Target, the delta subunit of ATP synthase from Lactobacillales: MALDKATIAKRYAVALFELTHDQGTDADTLAELTAIRDILVQNPEFTKALLSLRIDEAAKRNMLATLSEGTSQVVANLIQMTYDYRRIQNLPAIITKYEELVNKAAGVVNAEVQTAVPLSDEQVSRLKEQLVQRYQANEVRLTQIVDEDLLGGVIVKANDQILDGSLATKLAAIRQSIIR

Starting binder, a nanobody: QVQLVESGGGLVQAGGSLRLSCAASGRTLSYKNVGWFRQAPGKEREFVAAITGIEDGTYYADSVKGRFTISRDNAKNTVYLQMNSLKPEDTAVYYCAAASAFRPKLRTEEEYDYWGQGTQVTVSS

The site is a helical surface of the target. Its hydrophobic residues include Ala15, Leu16, Leu19, Leu78 and Met81, and it also presents Tyr12, Tyr85 and the charged Arg11, Glu18, Asp22 and Arg87. Every structure and outcome here is a computed guess, presumably a reasonable one, and none is a measurement.

The nanobody, numbered sequentially rather than by an antibody scheme, starts with all three binding loops engaged. In CDR1, Arg27 and Lys32 pair with the target's Asp22 and Glu18, beside Tyr31. CDR2 contributes Ile54 and Glu55, while Phe102 in CDR3 lies on the hydrophobic patch. Each candidate is made from the incumbent, the best design so far, and compared with it. Mutations always belong to the binder.

Does combining p.Ile54Thr, p.Glu55Gly and p.Asp56Gln in CDR2 improve binding?

Prediction: No, it is a large regression. In the incumbent, Ile54 packs against the target's Arg11, Tyr12 and Ala15, and its backbone hydrogen-bonds to Arg11. Glu55 lies against Tyr12 and Tyr85, hydrogen-bonds to Tyr12 and forms a salt bridge with Arg87, while Asp56 only grazes Arg11. The candidate has no reliable pose. Losing both hydrophobic bulk and a charge pair is a plausible cause, but the mutations cannot be judged separately.

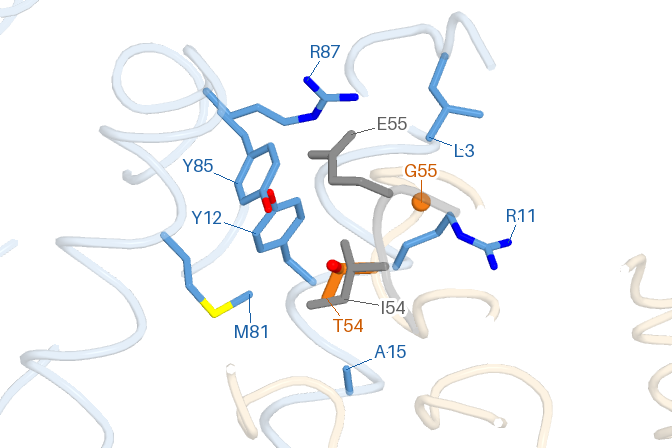
Binder mutations p.Ile54Thr and p.Glu55Gly near target Arg11, Tyr12 and Arg87, with old side chains in gray, new ones in orange and target residues in blue. Throughout, dashed lines are the polar contacts of just the one model drawn; the discussion ignores those that don't recur across predictions.

What do p.Thr28Phe and p.Glu55Gly do to the interaction?

Prediction: They loosen it greatly, and again no dependable pose emerges. Thr28 in CDR1 hardly reaches the target's Glu18, so it has little contact to lose. Suspicion falls on glycine at 55, which has no side chain to offer Tyr12 or Arg87, though the bulky phenylalanine could also interfere.

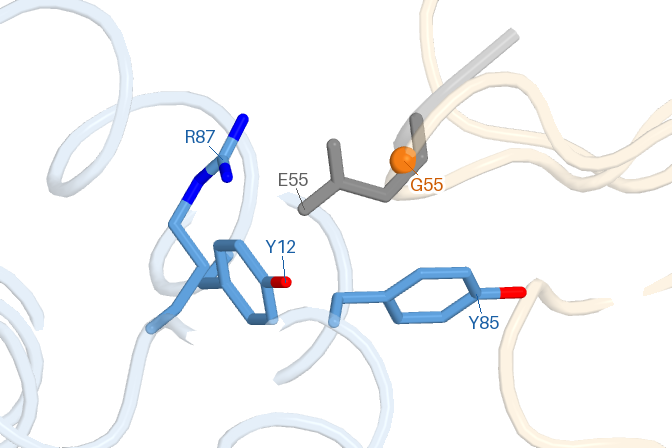
The p.Glu55Gly mutation beside target Tyr12, Tyr85 and Arg87.

Is binding diminished by p.Asp56Ser?

Prediction: No, it is essentially undiminished. Asp56 only brushes the target's Arg11, and serine makes no lasting contact, so this CDR2 charge appears dispensable. With nothing gained, the starting design remains the incumbent.

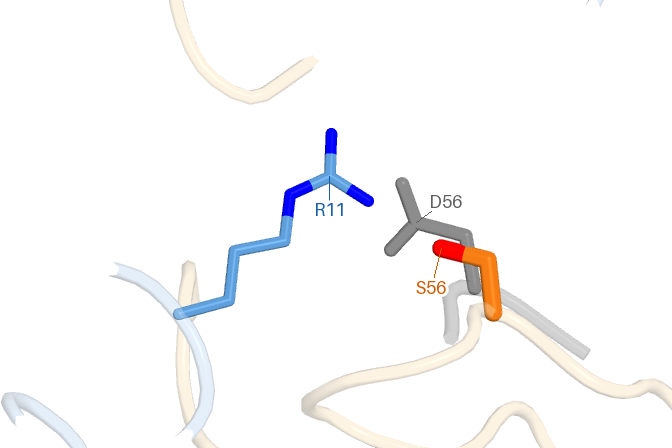
The p.Asp56Ser mutation near target Arg11.

Is p.Glu55Arg an improvement?

Prediction: No, a severe regression. The binder's salt bridge partner for Arg87 becomes another positive charge, and the model cannot place the candidate with confidence. Repulsion and the loss of the hydrogen-bond acceptor facing Tyr12 are likely reasons. This mutation stands alone, so it shows directly that position 55 matters.

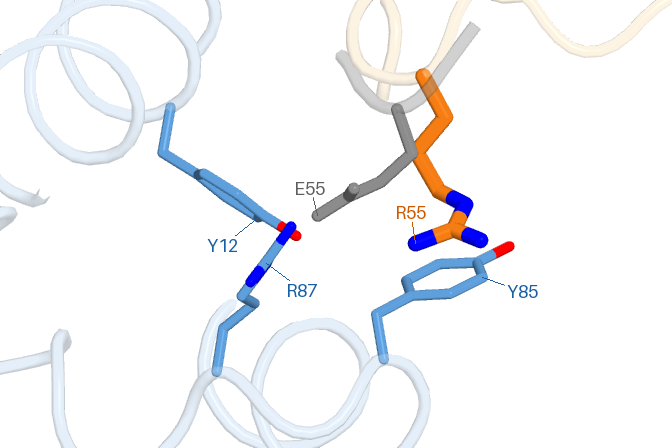
The p.Glu55Arg mutation with target Tyr12, Tyr85 and Arg87.

How do p.Ile54Met, p.Glu55Phe and p.Phe102Glu affect the interaction?

Prediction: It holds at about the same level, and the incumbent stays. The pose is different, however, because two loops trade jobs. The binder's Phe55 covers Ala15, Leu16, Leu19, Leu78 and Met81, formerly the territory of Phe102, and also reaches Val74. Glu102 takes over the hydrogen bond to Tyr12 and the salt bridge with Arg87, adding a backbone hydrogen bond to Arg11. Met54 rests on Tyr12, Ala15 and Met81. The target seems to want a ring on its hydrophobic patch and an acid by Arg87, whichever loop supplies them.

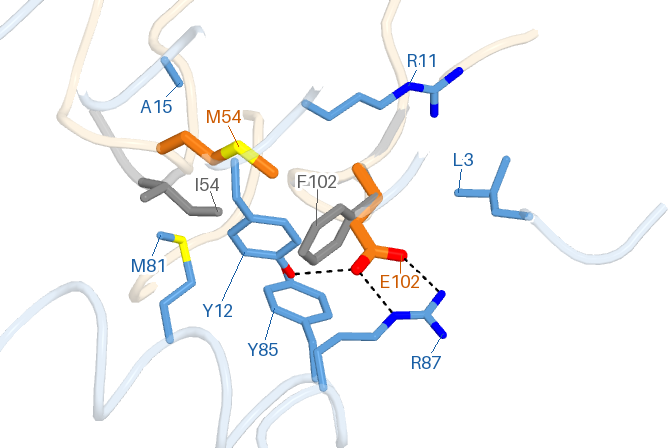
The p.Phe102Glu and p.Ile54Met mutations near target Tyr12, Met81 and Arg87, with the old binder laid onto the new pose.

Does binding weaken with p.Thr52Ser, p.Ile54Thr and p.Glu55Pro?

Prediction: Yes, sharply. In CDR2, Ser52 loses a faint touch on the target's Tyr85, and Thr54 keeps only its packing on Tyr12. Pro55 packs against Leu3, Arg11 and Tyr12 and makes a backbone hydrogen bond to Arg87, but cannot form a salt bridge. New hydrogen bonds, from binder Ser30 and Gly53 to Arg11 and from Asp56 to Tyr12, apparently fail to compensate.

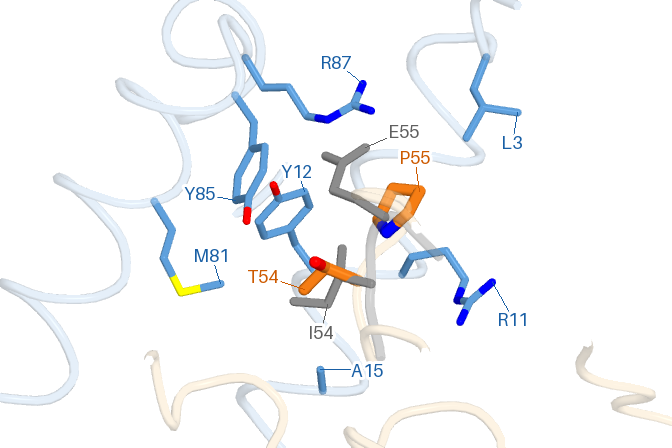
The p.Glu55Pro and p.Ile54Thr mutations among target Leu3, Arg11, Tyr12 and Arg87.

Does p.Ile54Gln improve on the incumbent?

Prediction: No, it is a large step back, with no trustworthy pose. Isoleucine offers a compact hydrocarbon surface to the target's Arg11, Tyr12 and Ala15. Glutamine's polar amide is probably a poor fit for that sheltered spot.

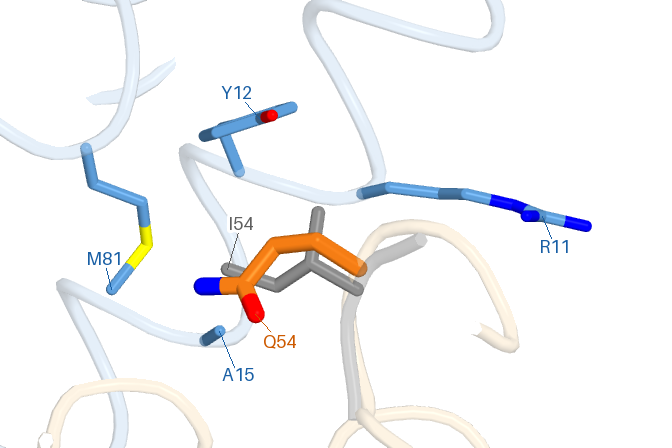
The p.Ile54Gln mutation facing target Arg11, Tyr12 and Ala15.

What does p.Tyr31Arg do to the interaction?

Prediction: It tightens it. In CDR1, Tyr31 packs against the target's Arg11, Val14 and Ala15. Arginine gives up the Arg11 contact, keeps the other two and adds a salt bridge with Glu18. Its long stem and charged tip seem well suited to a hydrophobic surface bordered by an acid. This candidate becomes the incumbent.

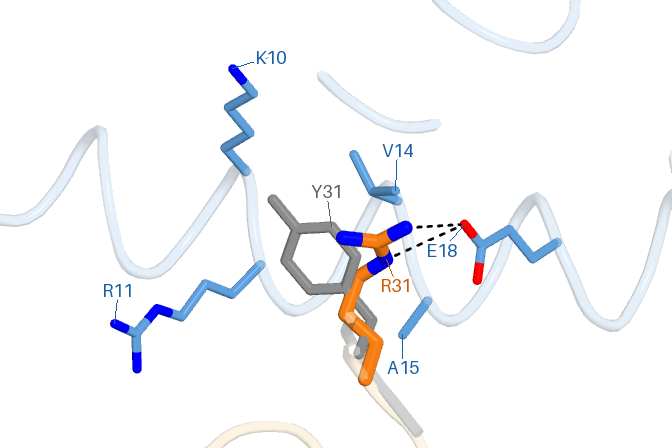
The p.Tyr31Arg mutation alongside target Arg11, Val14, Ala15 and Glu18.

Is binding diminished by p.Ala101Trp?

Prediction: Yes, heavily. Ala101 in CDR3 just skims the target's Met81, whereas tryptophan presses on Ala15, Leu16 and Met81, and the pose shifts. Binder Thr52 gains packing on Tyr85, and Phe102 on Val74 and Asn77. But Arg27 loses its salt bridge with Asp22, Arg31 leaves Val14 and Ile54 leaves Ala15. The big ring probably acts as a wedge, displacing established contacts.

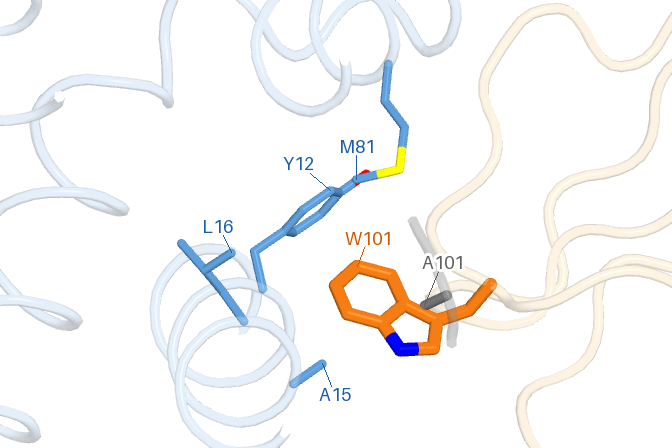
The p.Ala101Trp mutation against target Ala15, Leu16 and Met81.

Are p.Tyr59Arg and p.Ser100Pro an improvement together?

Prediction: No, a regression. Tyr59 in CDR2 hydrogen-bonds to the target's Tyr85, which arginine scarcely reaches. In CDR3, Pro100 packs on Leu19 more fully than serine does, while Ile54 gains contact with Met81 and Phe102 with Tyr12. The lost hydrogen bond may outweigh this packing, or proline may strain the loop.

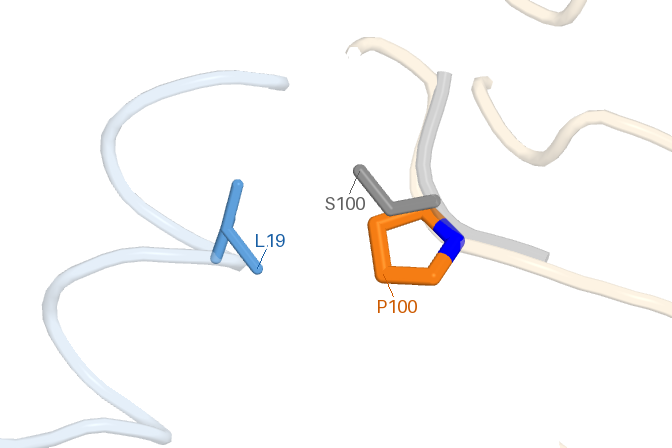
The p.Ser100Pro mutation next to target Leu19.

What happens to the interaction with p.Ile54Trp?

Prediction: It loosens drastically, leaving no convincing pose. Tryptophan is hydrophobic but probably too large for isoleucine's place against the target's Arg11, Tyr12 and Ala15. Taken with the glutamine result, this suggests that size and polarity both matter.

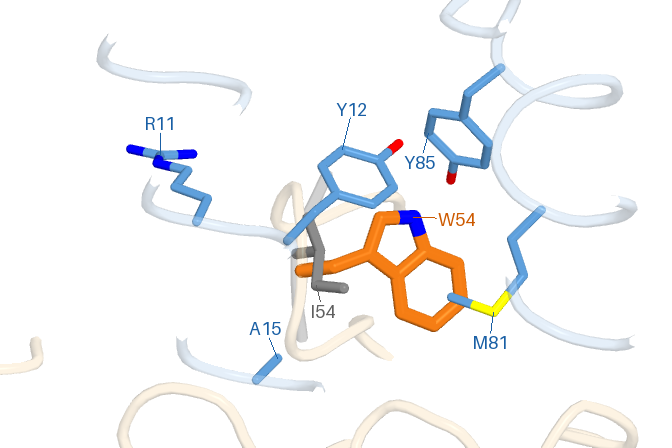
The p.Ile54Trp mutation with target Arg11, Tyr12, Ala15 and Met81.

Does binding suffer with p.Thr52Ser and p.Phe102Leu?

Prediction: Yes, it is diminished. Leu102 keeps phenylalanine's packing on the target's Ala15, Leu16, Leu19 and Leu78, and its backbone hydrogen bond to Asn77, but misses Met81. Ser52 no longer grazes Tyr85. Elsewhere, binder Arg31 slips off Ala15 and Ile54 off Arg11. Leucine may underfill the patch, although serine could share the blame.

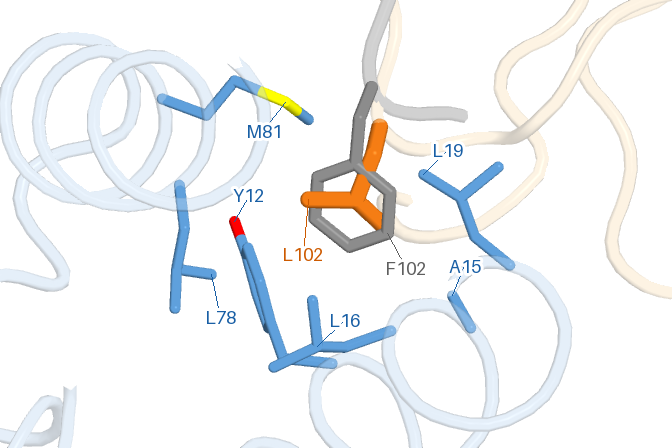
The p.Phe102Leu mutation over target Leu16, Leu19, Leu78 and Met81.

Do p.Arg31Tyr, p.Pro104Leu and p.Arg107Gly improve binding?

Prediction: Yes, this is an improvement. Pro104 in CDR3 only grazes the target's Asn77, whereas leucine packs against Asn77, Gln80 and Met81. Position 107, in the same loop, has no stable contact before or after. Tyr31 returns to Arg11 and gives up the Glu18 salt bridge. Since arginine did better in the direct comparison at 31, Leu104's added packing is the likeliest source of the gain, though it is not tested alone. All three mutations pass into the new incumbent.

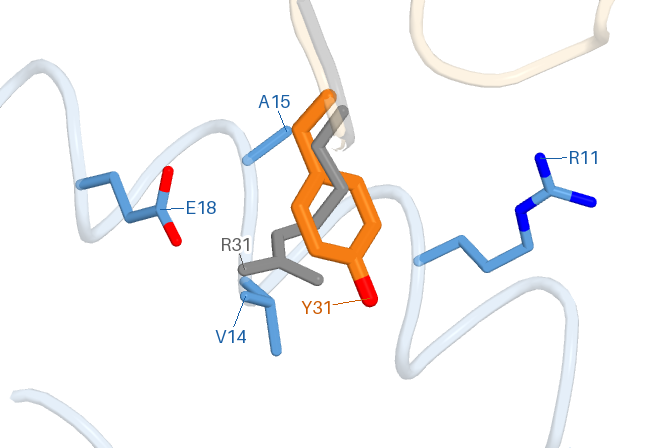
The p.Arg31Tyr mutation beside target Arg11, Val14, Ala15 and Glu18.

What do p.Glu55Val, p.Phe102Leu and p.Leu104Thr do to the interaction?

Prediction: They loosen it severely, and the pose becomes uncertain. Valine cannot pair with the target's Arg87, leucine offers the hydrophobic patch less surface, and threonine is smaller and more polar than the leucine lying on Asn77, Gln80 and Met81. Any of these could contribute.

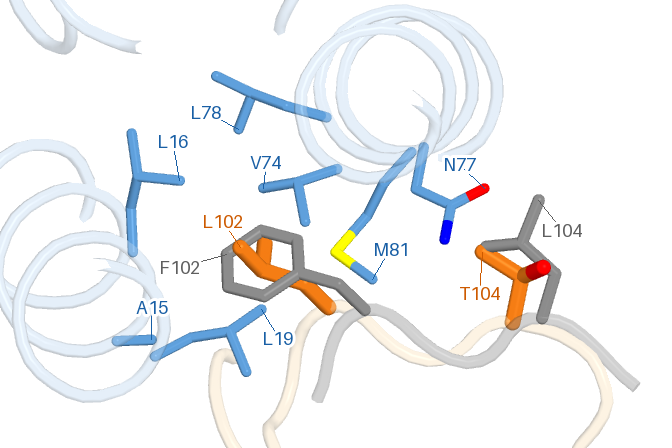
The p.Phe102Leu and p.Leu104Thr mutations near target Leu19, Asn77, Leu78 and Met81.

Is binding diminished by p.Tyr31Val and p.Ile54Val?

Prediction: Yes, it weakens. Val31 touches the target's Ala15 and Glu18 but lacks tyrosine's reach to Arg11 and Val14. Val54 still packs on Arg11 and Tyr12, yet loses Ala15 and the backbone hydrogen bond to Arg11. The smaller side chains probably leave this helix less well covered.

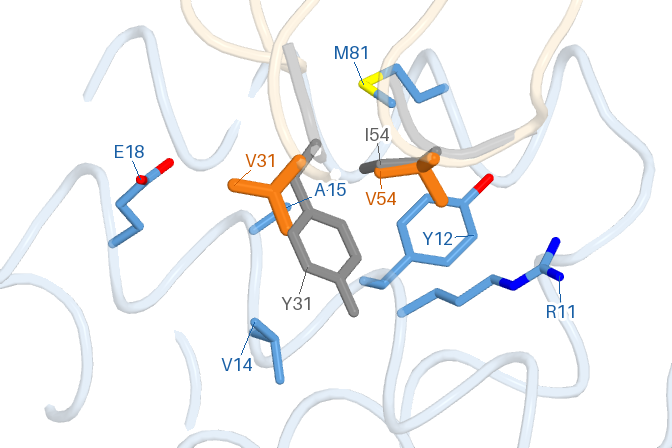
The p.Ile54Val and p.Tyr31Val mutations along target Arg11, Tyr12, Val14 and Ala15.

Does the combination of p.Ile54Leu, p.Ser100Tyr and p.Leu104Ile bind better?

Prediction: No, it regresses. Tyr100 extends serine's contact with the target's Leu19 to Glu18 and Asp22, hydrogen-bonding to the latter, and binder Lys32 gains a salt bridge with Glu18. However, Leu54 loses Ala15, Ile104 holds only Met81, and Tyr59 loses its hydrogen bond to Tyr85. Leucine and isoleucine differ only in branching, so shape may matter at 54 and 104, though the tyrosine clouds that reading.

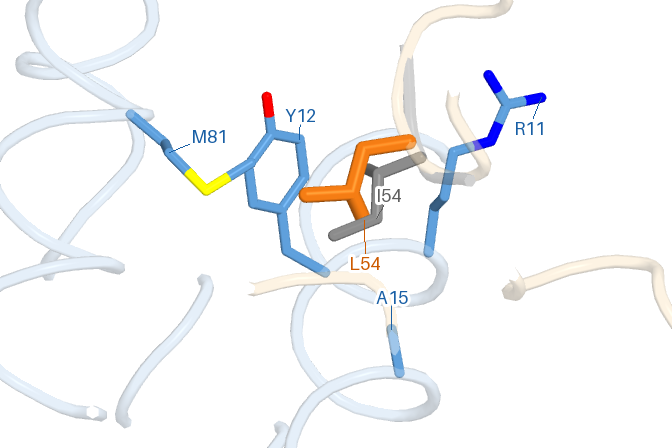
The p.Ile54Leu mutation near target Arg11, Tyr12 and Ala15.

How does the interaction respond to p.Tyr31Asn and p.Glu55Lys?

Prediction: It loosens greatly. Of tyrosine's contacts on the target, Asn31 retains only Ala15. Lys55 lies against Tyr85 but engages neither Tyr12 nor Arg87, and binder Tyr59 loses its hydrogen bond to Tyr85. The charge reversal echoes the arginine result at 55, probably compounded by thinner packing at 31.

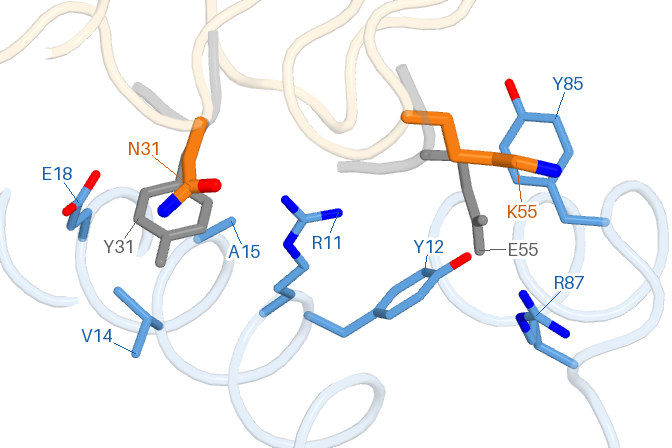
The p.Tyr31Asn and p.Glu55Lys mutations with target Tyr12, Ala15, Tyr85 and Arg87.

Is binding diminished by p.Ser30Asp and p.Gly57Ala?

Prediction: No, it is enhanced. Ser30 in CDR1 merely brushes the target's Glu18, while aspartate forms a salt bridge with Arg11. In CDR2, alanine's methyl group turns glycine's faint contact with Tyr85 into packing, and the backbone of Gly53 gains a hydrogen bond to Arg11. Either mutation may help, as each adds a contact from a previously underused position. Both are kept.

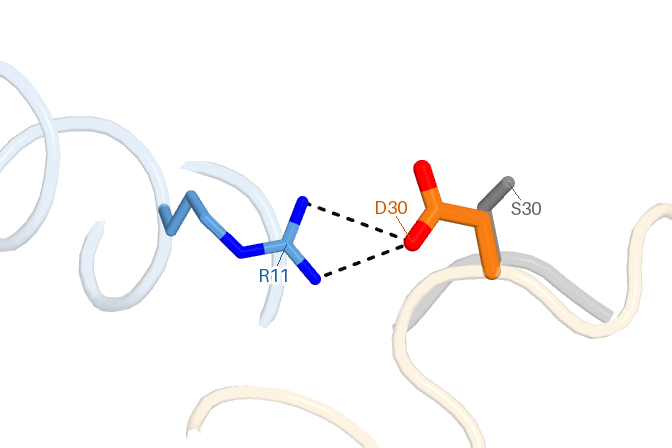
The p.Ser30Asp mutation near target Arg11.

That candidate is the best overall, with a confidently modelled interface and far better predicted binding than the start. It carries p.Ser30Asp, p.Gly57Ala, p.Pro104Leu and p.Arg107Gly, with position 31 back at its original tyrosine.

Final binder: QVQLVESGGGLVQAGGSLRLSCAASGRTLDYKNVGWFRQAPGKEREFVAAITGIEDATYYADSVKGRFTISRDNAKNTVYLQMNSLKPEDTAVYYCAAASAFRLKLGTEEEYDYWGQGTQVTVSS

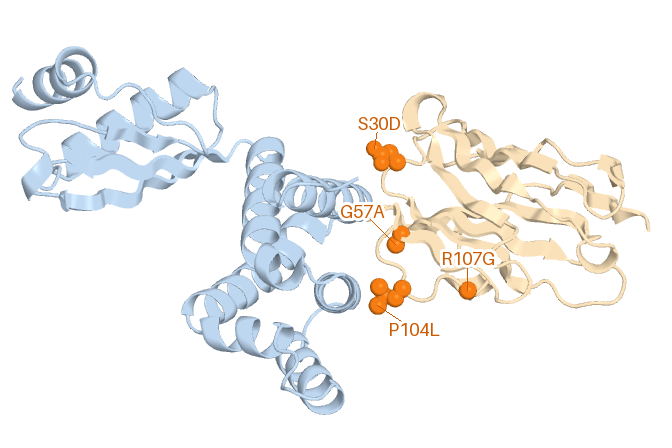
The whole final complex, with the target in pale blue, the binder in pale orange and side chains that differ from the start as orange spheres.

For this target, the predictions favor an aromatic ring on the patch of Ala15, Leu16, Leu19, Leu78 and Met81, and an acid by Tyr12 and Arg87. Here the binder's Phe102 and Glu55 fill those roles. Between these regions, position 54 does best as isoleucine, a medium-sized, branched hydrophobe. Position 31 suits a side chain long enough to cover the target's Val14 and Ala15, either tyrosine or arginine, which also reaches Glu18.

Around that core, the favored design pairs binder Arg27 with Asp22 and Asp30 with Arg11, sets Ala57 and Tyr59 against Tyr85, and lays Leu104 across Asn77, Gln80 and Met81. Support for these comes from modelled contacts and combined mutations, so their individual value is less certain. The predictions argue against a positive charge at 55, removing that acid without supplying another, a polar or oversized residue at 54, tryptophan at 101, and new contacts that come at the expense of established ones.